# Substitutions in a minibinder against a Bradyrhizobium GIY-YIG protein

The target was a GIY-YIG domain-containing protein from Bradyrhizobium.

Target sequence: MKYVYILETLDSFHFYVGITDDLRARLAKHNAGEVPHTSKYGPWRLKTYVAFSNEKQAVAFEKYLKSASGRAFAKKRL

Starting minibinder: QIDLEIQFNLRGHRIKVVFEFDEKRRKARLVVYVVDRNPGKKLVKVLDADEDEKLIEKALRTEPDVFVKAFDIAEEYVEELEQ

Predicted complex (target, then binder):
């Protein structure tokens, strides 16, 4: 399974969209400051994820969530 | 054969959506399962190629619309269960 995930800071002011095959390991890296895009903020919690059996679908969904329409969908529905 | 499985959480329920397509028979099946703590009822929606060909094509072309549609179907089903 490929996971498309959304992180949020505990104060809910910052969000991050990523993709991984191991959610626990990836969240630990974010909170250890080992991911440059997220090291400025924290602590991070996993807000939600969507798991896909097909990697191409997961990649397409990650791209969508990073778009303006995808961010609106995530904010409203996820 | 299962071509696509999608899993996510919705309103405290774990959702599994299985999309199956048989090209020879031109049949497709979208199966939605609620797989959480109580005996949730699964909603089985069978999509014929002739009626839902656009959804099948979008799934085959890896379009994000397929997740949005699956999410909409699951949301409707969960709302039915909560009533």
């Amino acid at each position: 399974m490929k996971y498309v995930y959304i992180l949020e800071t505990l104060d809910s002011f910052h969000f991050y969209v990523g993709i991984t095959d191991d959610l626990r390991a990836r969240l630990a890296k974010h909170n250890a400051g080992e991911v440059p895009h997220t090291s400025k903020y924290g602590p991070w919690r996993l807000k939600t994820y969507v798991a896909f059996s097909n990697e191409k679908q997961a990649v397409a969904f990650e791209k969508y969530l990073k778009s303006a329409s995808g961010r609106a969908f995530a904010k409203k529905r996820l | 054969q299962i071509d696509l499985e999608i899993q996510f959480n919705l309103r405290g329920h774990r959702i599994k959506v299985v999309f199956e397509f048989d090209e020879k028979r031109r049949k497709a099946r979208l199966v939605v399962y609620v797989v959480d703590r109580n005996p949730g009822k699964k909603l089985v929606k069978v999509l014929d190629a002739d009626e839902d060909e656009k959804l099948i094509e979008k799934a085959l072309r890896t379009e994000p619309d397929v997740f949005v549609k699956a999410f909409d179907i699951a949301e409707e089903y969960v709302e039915e269960l909560e009533q």

All structures and outcomes here were predicted by computer, and none was tested experimentally.

## I6L, Q7A, F8W, F67I

In the binder's first strand, I6 lay against target F52, Q7 touched M1 and paired backbones with A51, and F8 met V50. In its second helix, F67 reached target V50, F61 and F73.

The mutant ranked lower, so the starting design remained the baseline. L6 added target V50 and I67 traded V50 and F73 for F52, while A7 and W8 only grazed the target. Losing the backbone pairing probably loosened the strand.

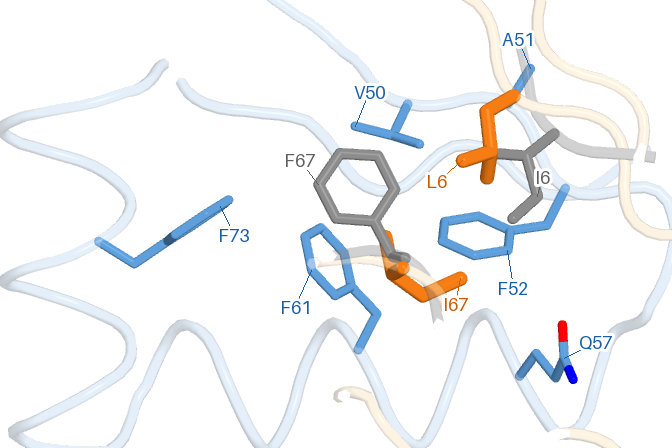
F67I and I6L near target V50, F52, F61 and F73, with old side chains gray, new ones orange and target residues blue. Only one of the repeated predictions is pictured each time, with dashes for its possible hydrogen bonds; the text goes by what most predictions agree on, which may be fewer bonds.

## T62D, F67V, V68I, F71V

Binder loop residue T62 rested against target K56 and Q57. In the second helix, F67 met target V50, F61 and F73, V68 met F73, and F71 spanned F73, R77 and L78.

This mutant was superior by the score and became the baseline. V67 now touched target V50, F52 and F61, I68 added Y64, V71 kept F73 and R77, and D62 kept Q57. The binder also moved, its first strand slipping two residues so that D3 replaced E5 opposite target S53, and E5 reached Y49. Smaller side chains may have let the helix settle against the target's aromatic rings, though no substitution can be credited alone.

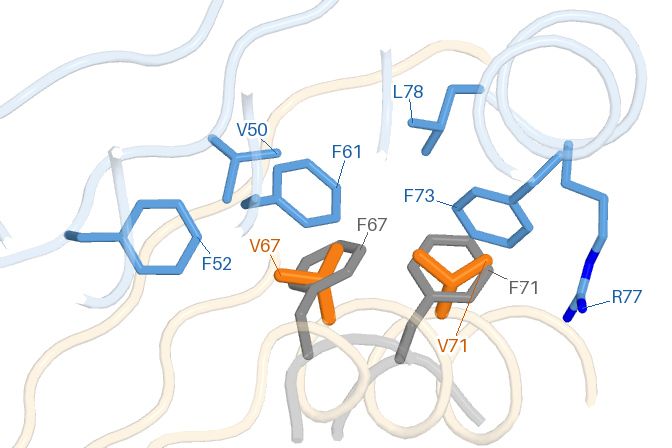
F67V and F71V beside target V50, F52, F61, F73 and R77.

## E5D, D62P, E63F, I68E

Binder E5 hydrogen-bonded to target Y49 and paired with A51. In the loop, D62 touched target Q57 and E63 brushed it, while I68 lay against Y64 and F73.

The ranking fell steeply. The shorter D5 held target A51 but lost Y49, F63 replaced P62 against Q57, and E68 kept only F73. A charge on that aromatic surface was probably costly.

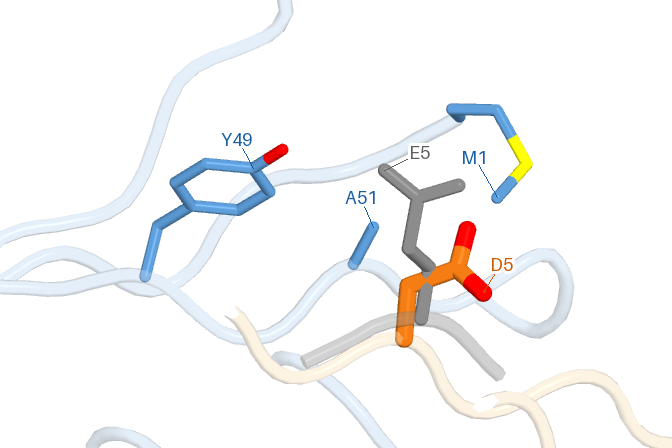
E5D with target M1, Y49 and A51.

## L4F, V71M

Binder L4 sat against target F52, and V71 against F73 and R77.

The pair was far inferior to the baseline. F4 kept target F52 and M71 added L78, but binder E5 lost its hold on Y49, as did the backbone of Q7. The extra bulk may have pried the strands apart.

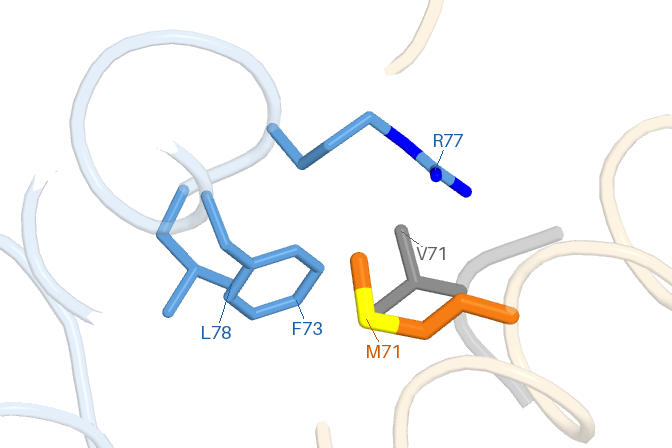
V71M among target F73, R77 and L78.

## I2V, L4F, I68F, E75R

Binder I2 skimmed target S53 and Q57, and L4 touched F52. On the helix, I68 met target Y64 and F73, and E75 formed a salt bridge with R77.

This combination ranked lower despite new contacts: V2 bonded to target S53 through its backbone, F4 added V50 and F68 added F61. R75 hydrogen-bonded to the backbone of target R77 but brought like charges together, a plausible penalty.

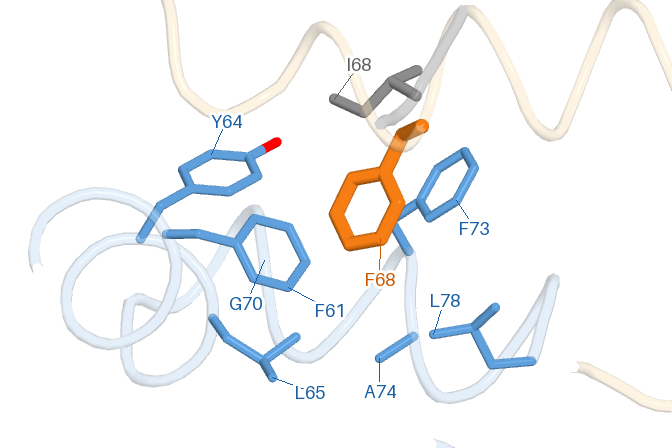
I68F near target F61, Y64 and F73.

## L4F, I6V, F8I, P64L

Along the binder strand, L4 touched target F52, I6 touched V50, and F8 reached T48 and L78. P64, early in the second helix, lay against target F61 and Y64.

The mutant came out much lower. F4 and V6 kept their partners, but I8 merely grazed target R77 and L64 exchanged Y64 for A60. Binder Q7 lost a hydrogen bond to target Y49 and V67 left V50, suggesting a poorer fit of both strand and helix.

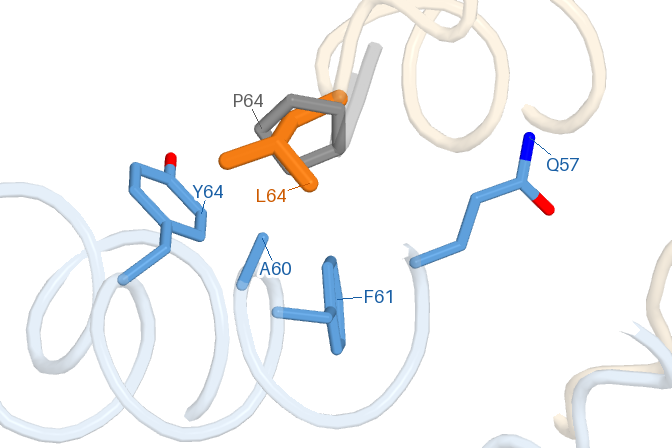
P64L beside target A60, F61 and Y64.

## D3I, L4I

The backbone of binder D3 hydrogen-bonded to target S53, and neighboring L4 leaned on target F52.

These substitutions ranked higher and were carried into the baseline. I3 preserved the bonds to target S53 and added contact with M1, while I4 stayed on F52. Isoleucine is beta-branched and favors an extended backbone, so the pair may have steadied the strand as well as adding nonpolar contact.

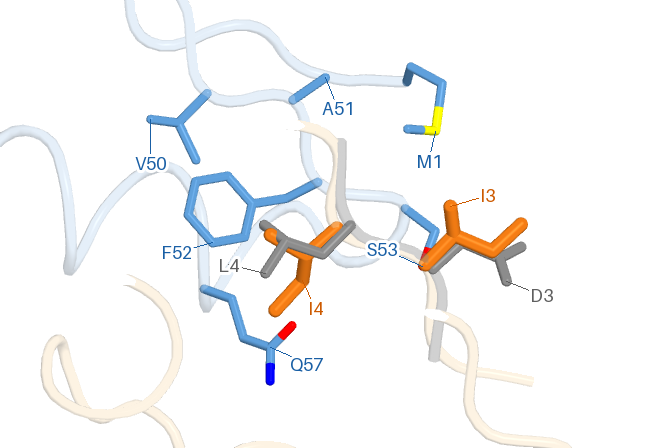
D3I and L4I with target M1, F52 and S53.

## I4L, V67F, V71N, D72E

Binder I4 touched target F52, V67 met V50, F52 and F61, V71 met F73 and R77, and D72 was salt-bridged to R77.

The result was far inferior by the score, and the binder could not be placed reliably. There were thus no new contacts to interpret, though a ring at 67 and a polar amide at 71 may both have suited the close nonpolar fit poorly.

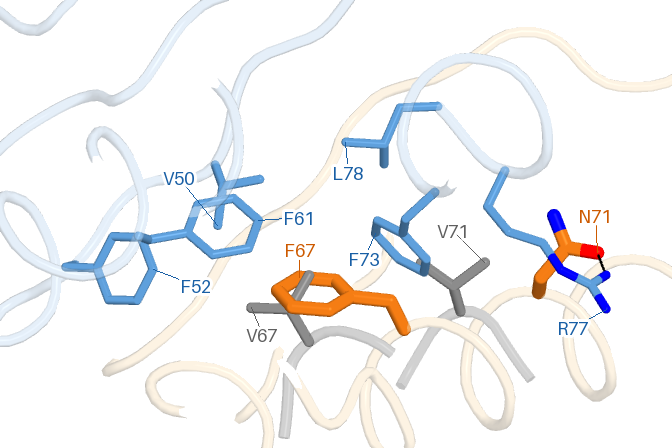
V67F and V71N with target V50, F52, F61, F73 and R77.

## I3T, F8P, L30V, P64T

Binder I3 engaged target M1 and S53, F8 touched T48, and P64 met F61 and Y64. L30, in the binder's third strand, had no lasting partner on the target.

This mutant dropped far below the baseline. T3 lost target M1, P8 moved to L78, T64 kept both rings and V30 stayed out of contact. Binder R14 also lost its bond to the backbone of target K47. Proline lacks a backbone NH and may have distorted the strand's end.

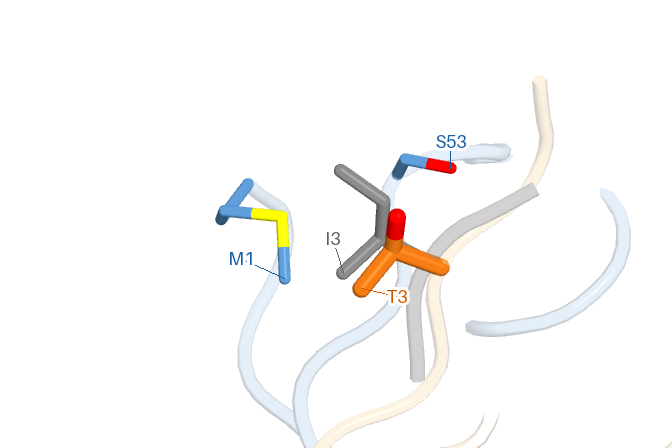
I3T beside target M1 and S53.

## D50S, E75V

D50 lay in a binder loop clear of the target, whereas E75 leaned on target R77 and formed a salt bridge with it.

The ranking was essentially unchanged, and the baseline was kept. S50 remained clear, and V75 touched target R77 without the charge pairing. That salt bridge was apparently dispensable, perhaps because binder D72 supplied another.

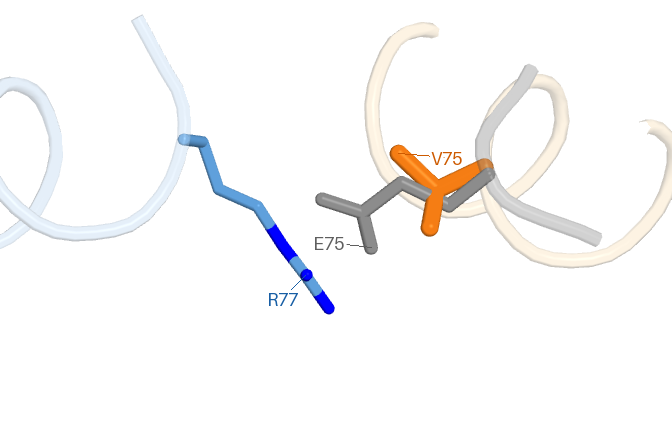
E75V next to target R77.

## R14S, P64K, V67L, E75M

R14, in the binder's second strand, bonded to the backbone of target K47. P64 met target F61 and Y64, V67 met V50, F52 and F61, and E75 paired with R77.

Together these ranked much lower. S14 and M75 lost touch with the target, K64 kept only Y64, and L67 swapped F52 for F73. With polar anchors and central packing both disturbed, the blame could not be divided.

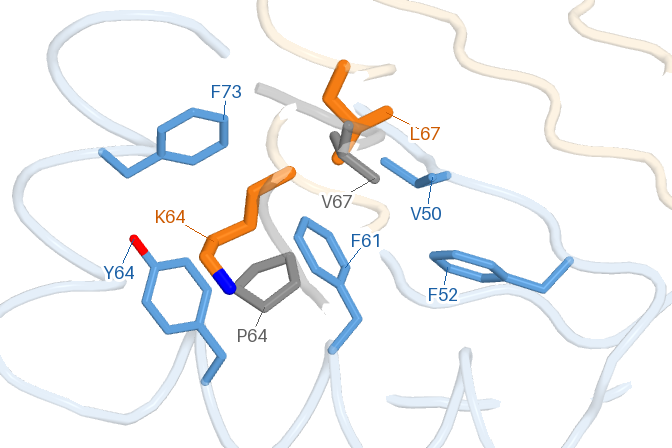
V67L and P64K near target V50, F52, F61, Y64 and F73.

## K16M, V67Y

K16, in the binder's second strand, just brushed target Y49, while V67 nestled among V50, F52 and F61.

The mutant was inferior by the score. M16 remained marginal, Y67 gave up target V50 for F73, and binder P64 lost target F61. The tyrosine was the likelier cause, being perhaps too large for the space valine filled.

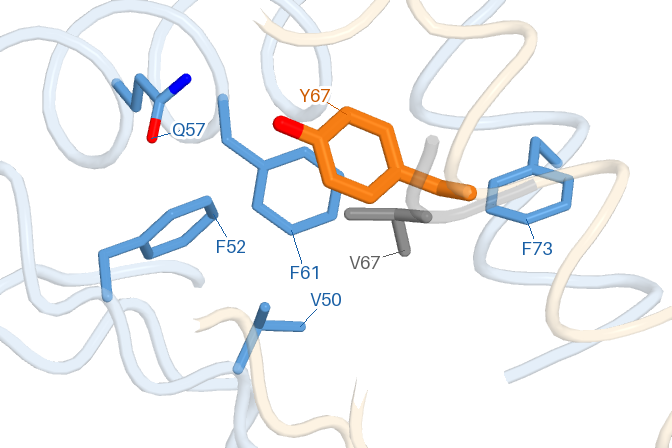
V67Y among target V50, F52, F61 and F73.

## I2T, I6Y, Q7K, V67I

Binder I2 grazed target S53 and Q57, I6 touched V50, and Q7 held Y49 through backbone and side chain. V67 contacted target V50, F52 and F61.

A large fall in rank followed. T2 made no lasting contact, Y6 reached target F52 and Q57, and I67 lost V50. The strand returned to its starting register, with K7 opposite target A51 and E5 opposite S53, possibly because tyrosine did not fit over V50.

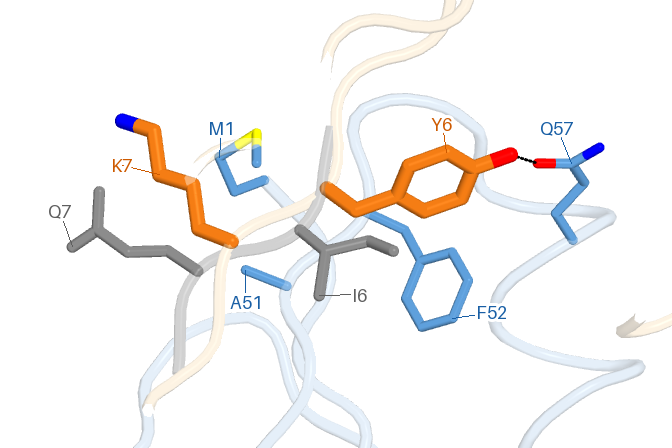
Q7K and I6Y near target M1, A51, F52 and Q57, with the old binder overlaid on the new pose.

## A59L, D62Y, P64V, V71P

A59, in the binder's first helix, bonded through its backbone to target Q57. D62 touched target Q57 and salt-bridged K56, P64 met F61 and Y64, and V71 met F73 and R77.

The baseline ranked higher than this mutant. L59 lost contact, Y62 only skimmed target Q57, V64 lost Y64 and P71 lost F73. A mid-helix proline may also have bent the helix, since binder E75 lost its salt bridge.

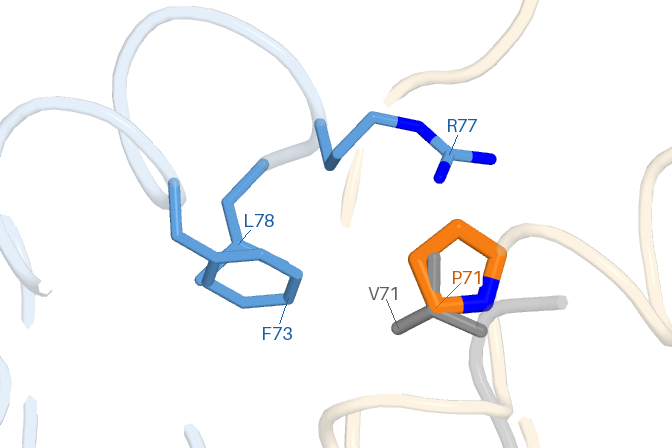
V71P near target F73, R77 and L78.

## I3V, F8Y

Binder I3 touched target M1 and bonded to S53, and F8 rested on T48.

The score did not separate mutant from baseline, and neither substitution was kept. V3 retained the same contacts and Y8 added target L78. Both preserved the character of the old side chain, which probably explains the tolerance.

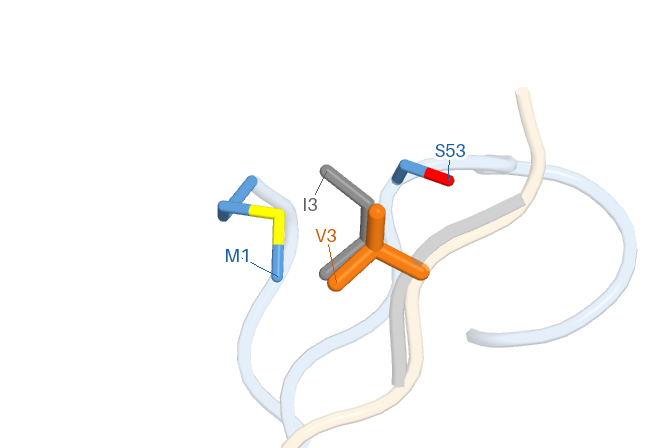
I3V with target M1 and S53.

## E5D, I6V, I68W, V71W

Binder E5 engaged target Y49 and A51, and I6 touched V50. Both I68 and V71 met target F73, with V71 also reaching R77.

This set was markedly inferior. The strand slid to its original register, placing D5 at target S53 and V6 at F52. W68 kept target F73, but W71 left it for R77 and L78. The bulky rings may have displaced the helix while the shorter aspartate let go of target Y49.

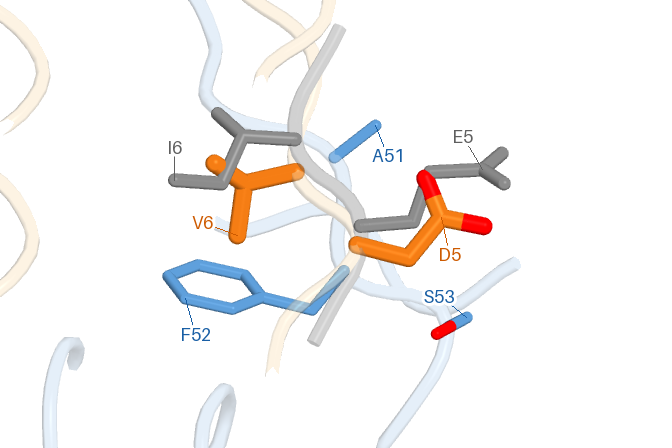
E5D and I6V beside target A51, F52 and S53, with the old binder superposed on the new pose.

## I2E, Q7H, R61L, P64T

Binder I2 lightly touched target S53 and Q57, Q7 held Y49, and P64 met F61 and Y64. R61, in a binder loop, had no regular target partner.

The mutant ranked about level, leaving the baseline in place. H7 and T64 reproduced the old contacts, and L61 stayed free. E2 gained hydrogen bonds to target N54 and Q57, perhaps offsetting binder E5's loss of target Y49.

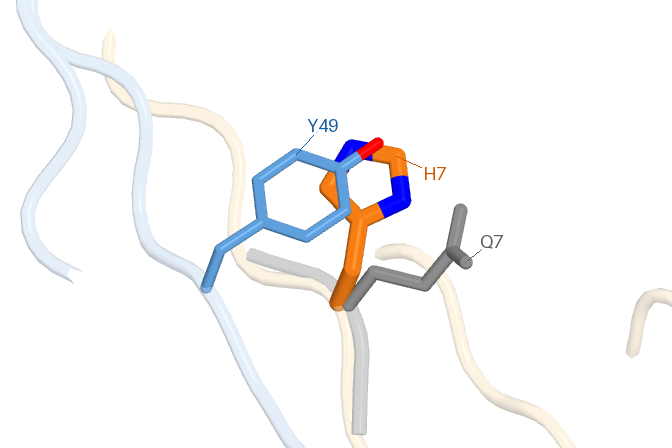
Q7H against target Y49.

## Q1E, E5L, Q7L, F8K

Binder Q1 grazed target S53, the side chains of E5 and Q7 hydrogen-bonded to Y49, and F8 touched T48.

This mutant was inferior by the score. E1 stayed peripheral, and K8 touched target T48 and L78 and bonded to the backbone of R77. L5 and L7 kept the backbone pairing and lay against target Y49, but their side chains could not hydrogen-bond to it, a likely source of the decline.

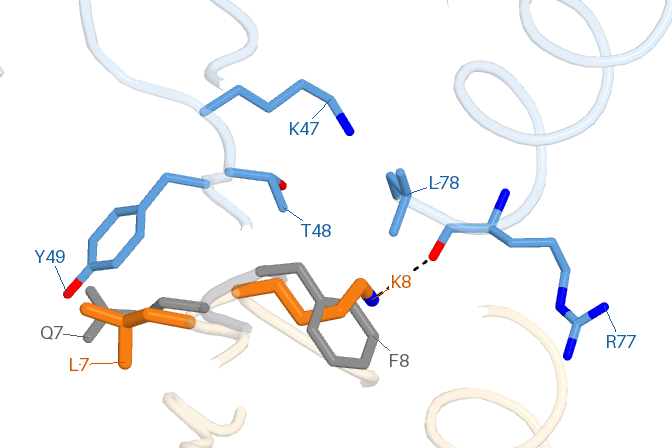
F8K and Q7L near target T48, Y49, R77 and L78.

## F8L, E57R, P64T, D72E

Binder F8 touched target T48, P64 met F61 and Y64, and D72 salt-bridged R77. E57, in the binder's first helix, stood clear of the target.

The rank hardly moved, so the baseline stayed. L8 shifted to target L78, T64 kept both rings, R57 remained free and E72 only brushed R77. Binder E75 still paired with that arginine, which may have cushioned the loss.

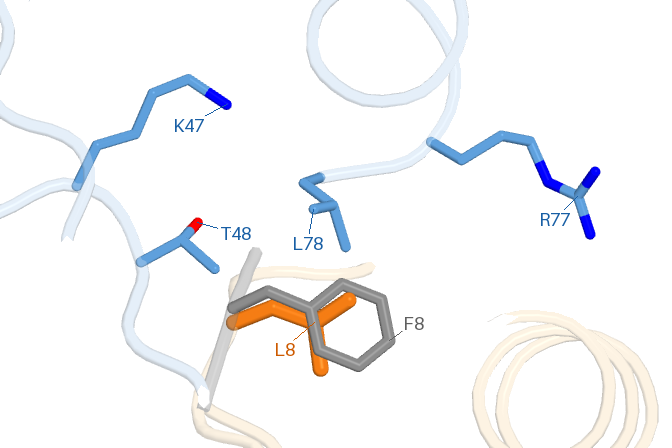
F8L near target T48, R77 and L78.

## The final design and what the target favored

The best design carried T62D, F67V, V68I and F71V, followed by D3I and L4I. It ranked far higher than the start, with a confidently predicted interface.

Final sequence: QIIIEIQFNLRGHRIKVVFEFDEKRRKARLVVYVVDRNPGKKLVKVLDADEDEKLIEKALRDEPDVVIKAVDIAEEYVEELEQ

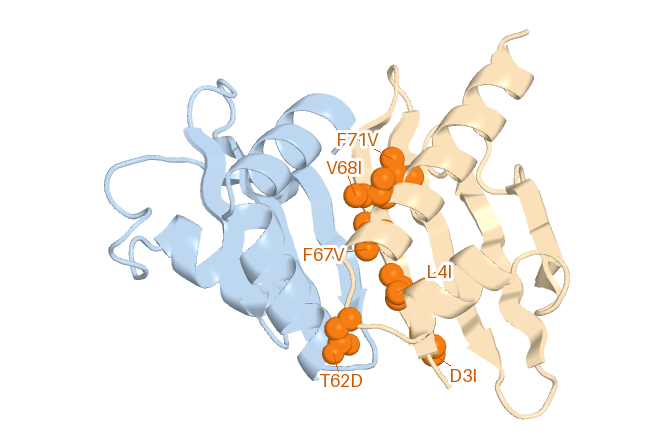
The final complex, with the target pale blue, the binder pale orange and side chains that differ from the start as orange spheres.

The predictions favored a binder strand paired along the target's, with positions 3, 5 and 7 opposite target S53, A51 and Y49. They favored isoleucine or valine at binder 3 against target M1, and isoleucines at 4 and 6 over F52 and V50. Binder 5 and 7 did best with at least one side chain able to hydrogen-bond to target Y49. Position 8 accepted phenylalanine, tyrosine or leucine.

On the helix, the predictions favored compact side chains against the target's aromatic surface: proline or threonine at 64 for target F61 and Y64, valine at 67 for V50, F52 and F61, and isoleucine at 68 and valine at 71 for F73. Acidic residues at binder 62, 72 and 75 complemented target K56 and R77, although either bridge to R77 seemed expendable alone.

The predictions disfavored mutants with larger residues at binder 67, 68 or 71, phenylalanine at 4, aspartate at 5, proline at 8 or 71, or a positive charge facing target R77. Each was tested alongside other substitutions, so these were trends, and extra contacts did not by themselves raise the rank.